# Mutating a minibinder against a response regulator receiver protein

The target is a response regulator receiver protein from Pirellulaceae.

Target sequence: MKTILVIEDDEADQLLHEVVIKRTRPDIKILKAFDGREALEMLATIDPMPQLILLDINMPVMNGYEFLELYSKRDDHTIPVIAVLTTSDHEFDKEQMAKFPVVKDYLVKPLQPSNMQALQDSVTQKRTAMPL

Starting binder: SLEAFDPFIIKVLASALAILKKIRKKILKEVRKDDGVSEKKYKKIKKQLKKIDKPILMYILNILNGPKEALKEAEKANQ

Predicted structure:
Amino acid sequence: MKTILVIEDDEADQLLHEVVIKRTRPDIKILKAFDGREALEMLATIDPMPQLILLDINMPVMNGYEFLELYSKRDDHTIPVIAVLTTSDHEFDKEQMAKFPVVKDYLVKPLQPSNMQALQDSVTQKRTAMPL
Amino acid sequence: SLEAFDPFIIKVLASALAILKKIRKKILKEVRKDDGVSEKKYKKIKKQLKKIDKPILMYILNILNGPKEALKEAEKANQ
Repeated sequence: MKTILVIEDDEADQLLHEVVIKRTRPDIKILKAFDGREALEMLATIDPMPQLILLDINMPVMNGYEFLELYSKRDDHTIPVIAVLTTSDHEFDKEQMAKFPVVKDYLVKPLQPSNMQALQDSVTQKRTAMPL
Repeated sequence: SLEAFDPFIIKVLASALAILKKIRKKILKEVRKDDGVSEKKYKKIKKQLKKIDKPILMYILNILNGPKEALKEAEKANQ
């Protein structure tokens, strides 16, 4: 795993994610988008695609569900692993998330160092399962 | 290095951010009680209060890293 896109509107949460990522994997390049529209625009021009997208589901401008709806229409939507960041693990709306099979993992904020190993494993497993 | 990462720094920053968000929620609850505050002014106050979080976290991070950064600079100068 070499590149992560972090989609998070809160500048302080962005900093915290960056600190966790850099202290566990200082080799990872971090790309930042502060709303879903910025993220979609960035993904339209980026090459190569990030191996992982960390998505805050609770954003106020183009929330994470709106992002997932538009992102799922892309031809390349299966290339990154998508992990959702949420504020509560028991408040998870299973019905809403079932609409987005593109999401591979669900993490409770704040991002933890132990999450980084699980995310690496998800990226590694997807790489071995990718068509072509 | 990955083996040397410091979970204490991450714990402090996460705790500080949680406290800042709780303080902001309490301040905004009191501001909302004031009939003289328009919705536009309320949104402006909320936006300004959220801007405090990142600088404070950066300041805390700088304090927690200060001894380590000084050591790194000394080691670099000895190479």

All structures and binding effects here are computed predictions that experiments would need to confirm.

## Step 1: D53T

Binder Asp53, in helix 2, rests against target Ala12, near the similarly charged Asp10. What does D53T do to predicted binding?

Nothing notable, so the starting design remains the running best. Threonine keeps the Ala12 contact and removes the charge, which suggests that the repulsion costs little.

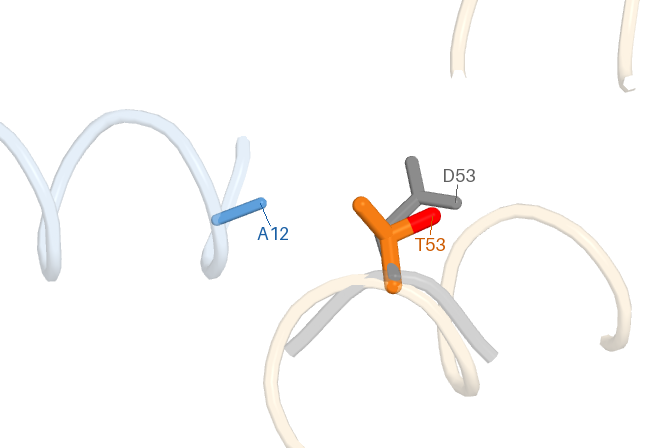
D53T beside target Ala12, with the old side chain gray, the new one orange and target residues blue. These views use one predicted model apiece and draw its polar contacts as dashes; the text follows the consensus of the predictions, so the two can differ.

## Step 2: A14F

Binder Ala14, in helix 1, touches target Pro110. Does the A14F variant retain less predicted affinity than the running best?

Yes, far less, and the mutation is dropped. No reliable bound arrangement emerges. A phenyl ring probably needs more room than this site offers.

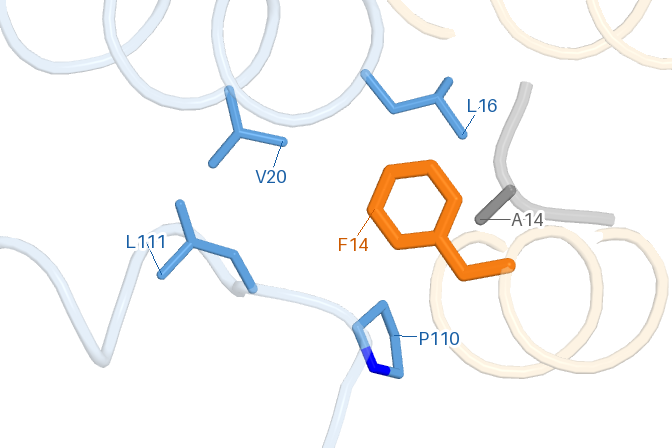
A14F with target Leu16, Val20, Pro110 and Leu111.

## Step 3: L57V

In helix 2, binder Leu57 lies against target Ala12 and Leu15. Is predicted binding worse or better with L57V?

Worse, so leucine stays. The model cannot place this variant with confidence. Valine is also hydrophobic, but may be too short to span the patch.

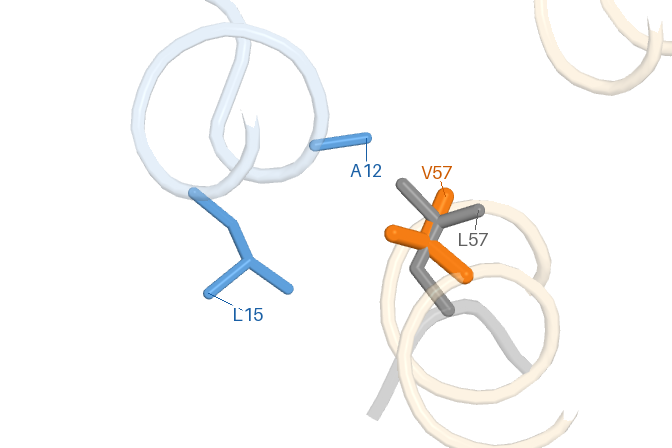
L57V with target Ala12 and Leu15.

## Step 4: F5W

Binder Phe5, in helix 1, contacts target Arg23, Thr24 and Pro113. What does F5W do to modelled binding?

It holds steady, and the running best stands. Trp5 finds no consistent partner, and binder Asp6 replaces Ile9 against target Arg23. Binder Met58 leaves target Leu15, while binder Lys21 is no longer near the positive target Lys109. These changes may offset one another, or the Phe5 contacts may matter little.

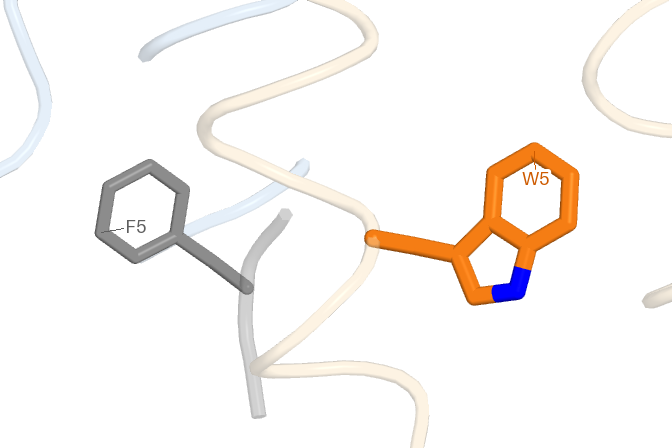
F5W, with the old binder laid onto the new pose and no target residue close enough to draw.

## Step 5: L61Q

Binder Leu61, in helix 2, only grazes target Val19 and Arg23. Is the L61Q variant expected to retain less affinity than the running best?

No, about the same, and it is not adopted. The binder shifts, bringing Gln61 against target Leu15. Binder Phe5, Pro7 and Leu13 gain target Val19, Pro113 and Leu16, respectively, while binder Ile9, Leu13 and Leu17 lose target Arg23, Val19 and Asp13. The exchange appears roughly even.

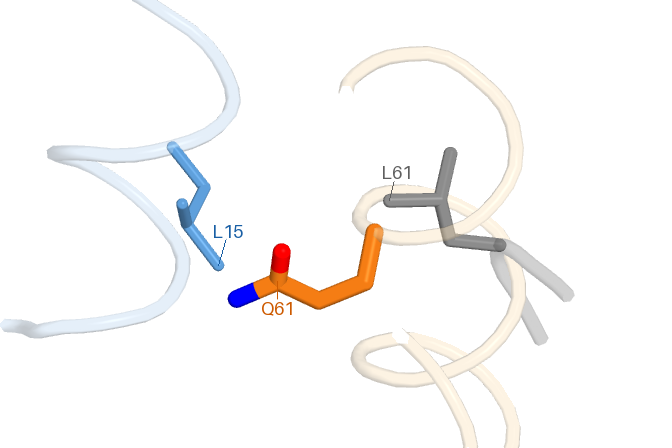
L61Q beside target Leu15, with the old binder laid onto the new pose.

## Step 6: K50L

In helix 2, binder Lys50 makes glancing contact with target Asp9 and Asp10. Is computed binding worse or better with K50L?

Worse, and lysine is kept. The variant's placement is uncertain. Even at the fringe of contact, a positive charge probably suits this acidic patch better than a hydrocarbon does.

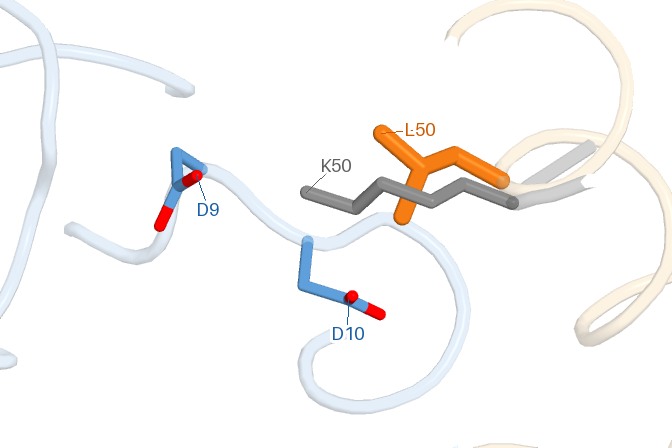
K50L with target Asp9 and Asp10.

## Step 7: K54F

Binder Lys54, in helix 2, lies along target Glu11 and Ala12. What is K54F predicted to do to binding?

It weakens binding and is set aside. With no dependable model of the complex, the cause is unclear, though this design may miss the positive charge near target Glu11.

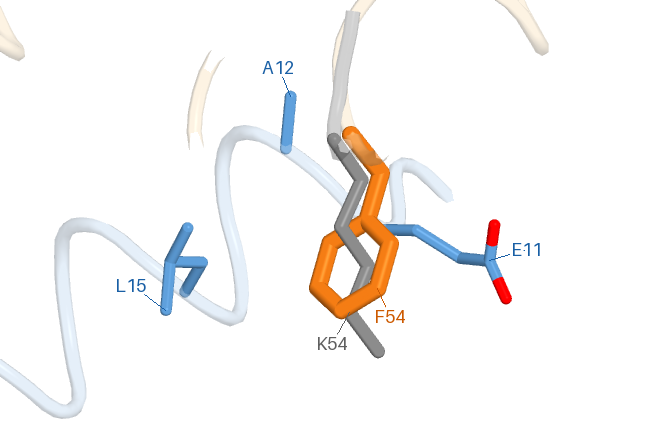
K54F with target Glu11, Ala12 and Leu15.

## Step 8: K68Y

Binder Lys68, in helix 2, sits near target Arg23, and both are positive. Does the K68Y variant retain less predicted affinity than the running best?

No, it holds more and becomes the running best. Tyr68 only brushes Arg23, so relief of repulsion is a likelier explanation than new packing.

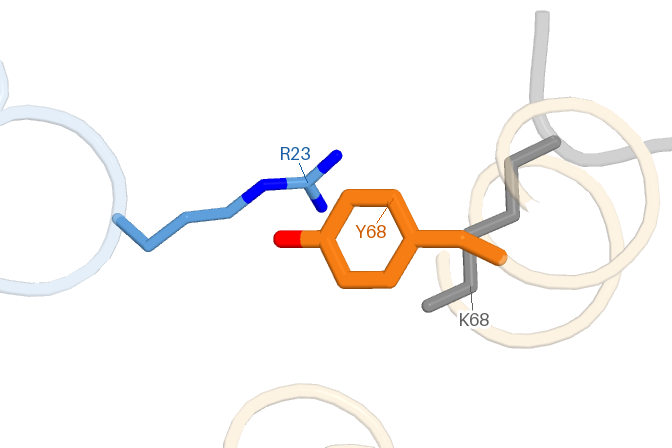
K68Y beside target Arg23.

## Step 9: P7L

Binder Pro7, in helix 1, has no lasting contact with the target. Is modelled binding worse or better with P7L?

Far better, and P7L joins K68Y in the running best. Leu7 reaches target Pro113. Binder Ala14 moves from target Pro110 to Leu16, which binder Leu17 now also touches, and binder Leu61 meets target Leu15. The added hydrophobic contact probably helps seat both helices. Replacing proline, which lacks a backbone amide hydrogen, may also steady helix 1.

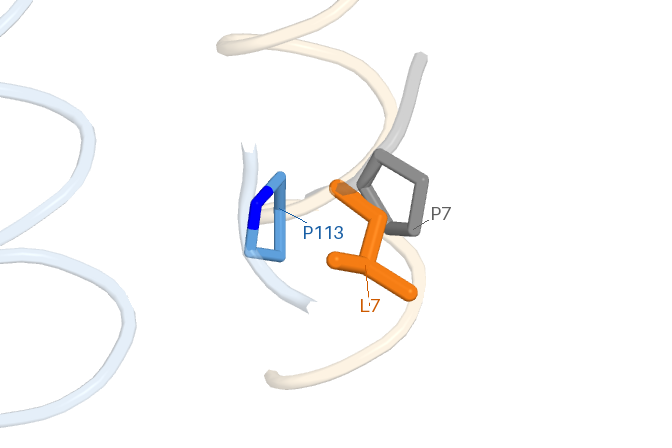
P7L beside target Pro113.

## Step 10: L13S

In helix 1, binder Leu13 leans on target Val19. What does L13S do to predicted binding?

Little changes, and the running best keeps leucine. Ser13 loses Val19 and only skims target Leu16. Since a small polar residue does about as well, the original contact seems dispensable.

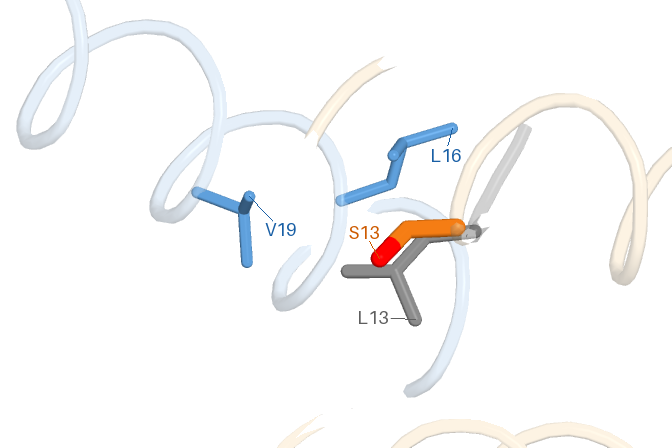
L13S with target Leu16 and Val19.

## Step 11: K54N

Binder Lys54 still rests against target Glu11 and Ala12. Does the K54N variant retain less computed affinity than the running best?

Yes, much less, so it is discarded. No convincing complex is found. Asparagine is short, polar and uncharged, and probably supplies neither lysine's nonpolar reach nor its attraction to glutamate.

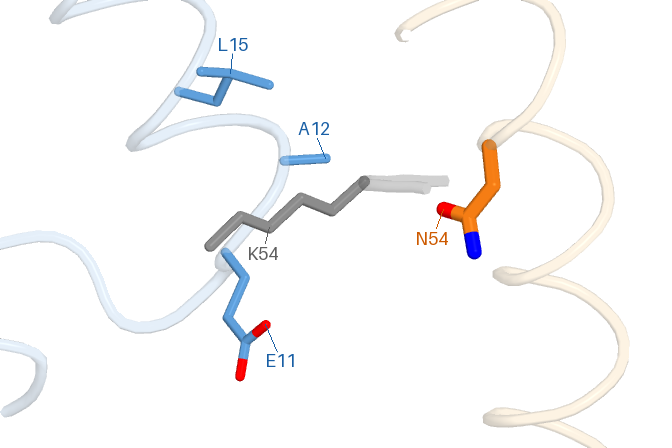
K54N with target Glu11, Ala12 and Leu15, the variant laid onto the earlier design's pose.

## Step 12: L57I

Binder Leu57 continues to bridge target Ala12 and Leu15. Is binding expected to be worse or better with L57I?

Worse, and leucine is retained. Ile57 keeps Leu15 but loses Ala12. Binder Ala14 also parts from target Leu16, and binder Leu61 from target Leu15. Isoleucine matches leucine in size but branches nearer the backbone, as valine does, so shape appears to matter.

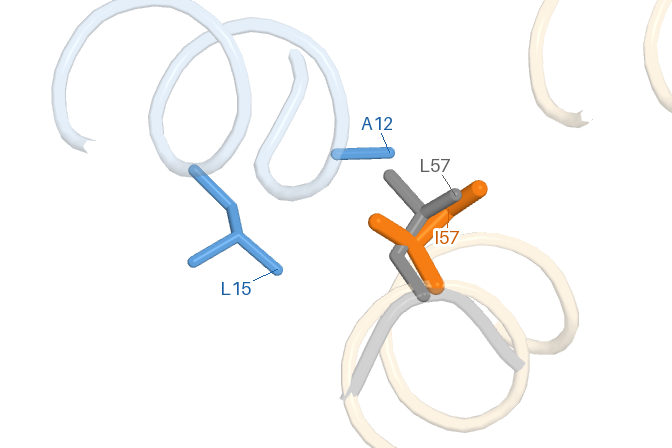
L57I with target Ala12 and Leu15.

## Step 13: K54F

The mutation from step 7 returns, now alongside K68Y and P7L, with binder Lys54 against target Glu11 and Ala12. What does K54F do to predicted binding here?

Binding holds steady, so the running best is unchanged. Phe54 preserves both contacts and adds target Leu15. In this design, nonpolar coverage may compensate for the lost charge, which asparagine could not do. A mutation's effect can depend on the rest of the binder.

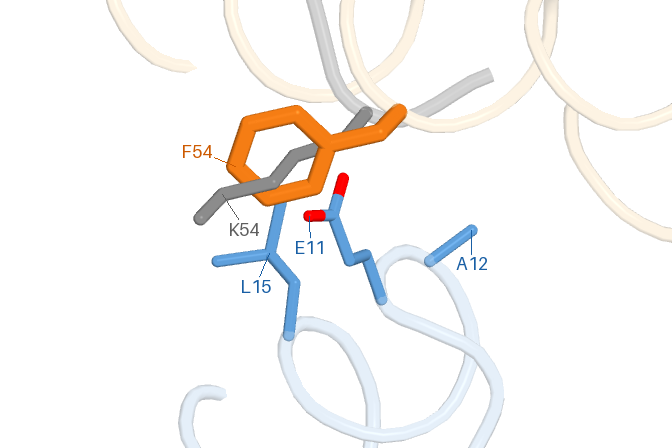
K54F with target Glu11, Ala12 and Leu15.

## Step 14: L57Y

Binder Leu57, against target Ala12 and Leu15, now becomes aromatic. Does the L57Y variant retain less modelled affinity than the running best?

Yes, far less, and it is not kept. The model settles on no trustworthy arrangement. Tyrosine is probably too bulky for a site that seems closely matched to leucine.

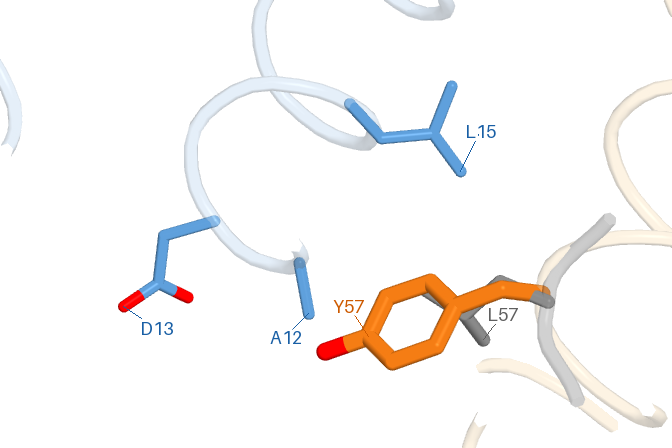
L57Y with target Ala12, Asp13 and Leu15, the variant laid onto the earlier design's pose.

## Step 15: I10V

Binder Ile10, in helix 1, nestles against target Val20, Arg23 and Pro113. Is predicted binding worse or better with I10V?

Worse, so isoleucine stays. Val10 keeps Val20 and Pro113 but loses Arg23. Binder Ala14 and Leu17 both leave target Leu16, with Ala14 returning to target Pro110. Isoleucine's extra carbon may help position the whole helix.

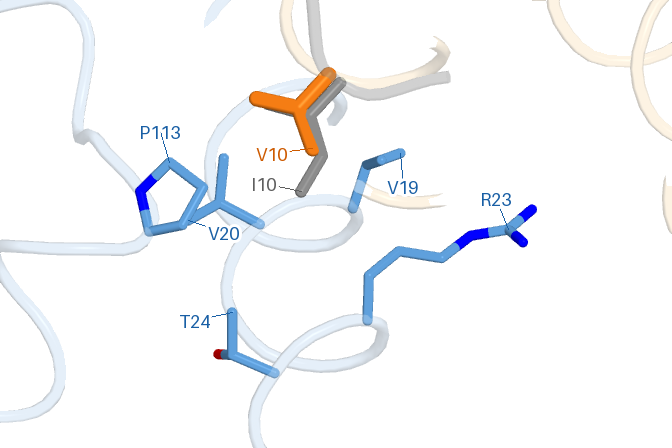
I10V with target Val19, Val20, Arg23, Thr24 and Pro113.

## Step 16: L61F

In the running best, binder Leu61 contacts target Leu15 and Val19. What does L61F do to computed binding?

It weakens binding and is left out. Phe61 keeps Val19 but trades Leu15 for target Arg23. Binder Asn65 gains a hydrogen bond to that arginine, while binder Leu17 loses target Leu16. Since the flexible glutamine was tolerated in the starting design, the rigid ring may be what disturbs the fit.

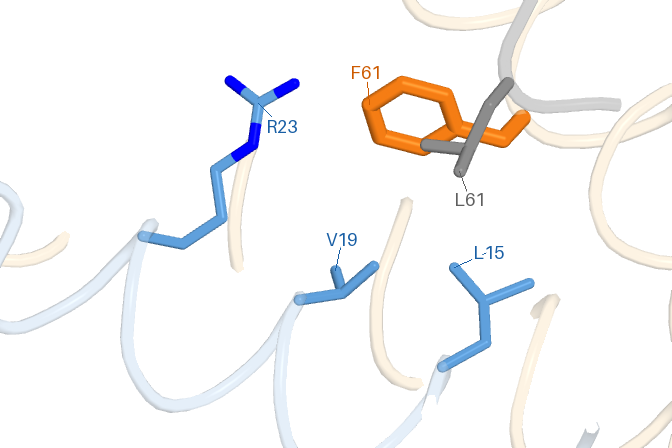
L61F with target Leu15, Val19 and Arg23.

## The final design

The best design overall carries K68Y and P7L. It is predicted to bind far better than the start, with a confidently modelled interface.

Final binder: SLEAFDLFIIKVLASALAILKKIRKKILKEVRKDDGVSEKKYKKIKKQLKKIDKPILMYILNILNGPYEALKEAEKANQ

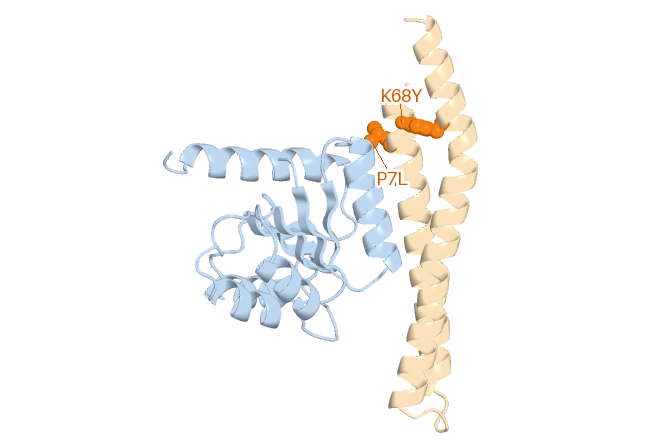
The final complex, with the target pale blue, the binder pale orange and the side chains that differ from the start as orange spheres.

## What this target wants from a binder

The predictions favor well-fitted aliphatic side chains from both helices. On helix 1, that means binder Leu7 against target Pro113, Ile10 against target Val20, Arg23 and Pro113, and a small Ala14 against target Leu16. On helix 2, binder Leu57 covers target Ala12 and Leu15, and Leu61 covers target Leu15 and Val19.

Around this core, the predictions favor complementary charge. Binder Lys50 forms a salt bridge with target Asp10 in the final model, as do binder Asp6 with target Arg23 and binder Lys21 with target Asp13, though positions 6 and 21 are untested. Binder position 54 suits lysine, with phenylalanine tolerated only in the improved design. Position 68, near target Arg23, does better with neutral tyrosine than with lysine. Positions 5, 13 and 53 each accept the substitution tried.

The predictions argue against proline at binder position 7, valine at 10, phenylalanine at 14 or 61, leucine at 50, asparagine at 54, and valine, isoleucine or tyrosine at 57.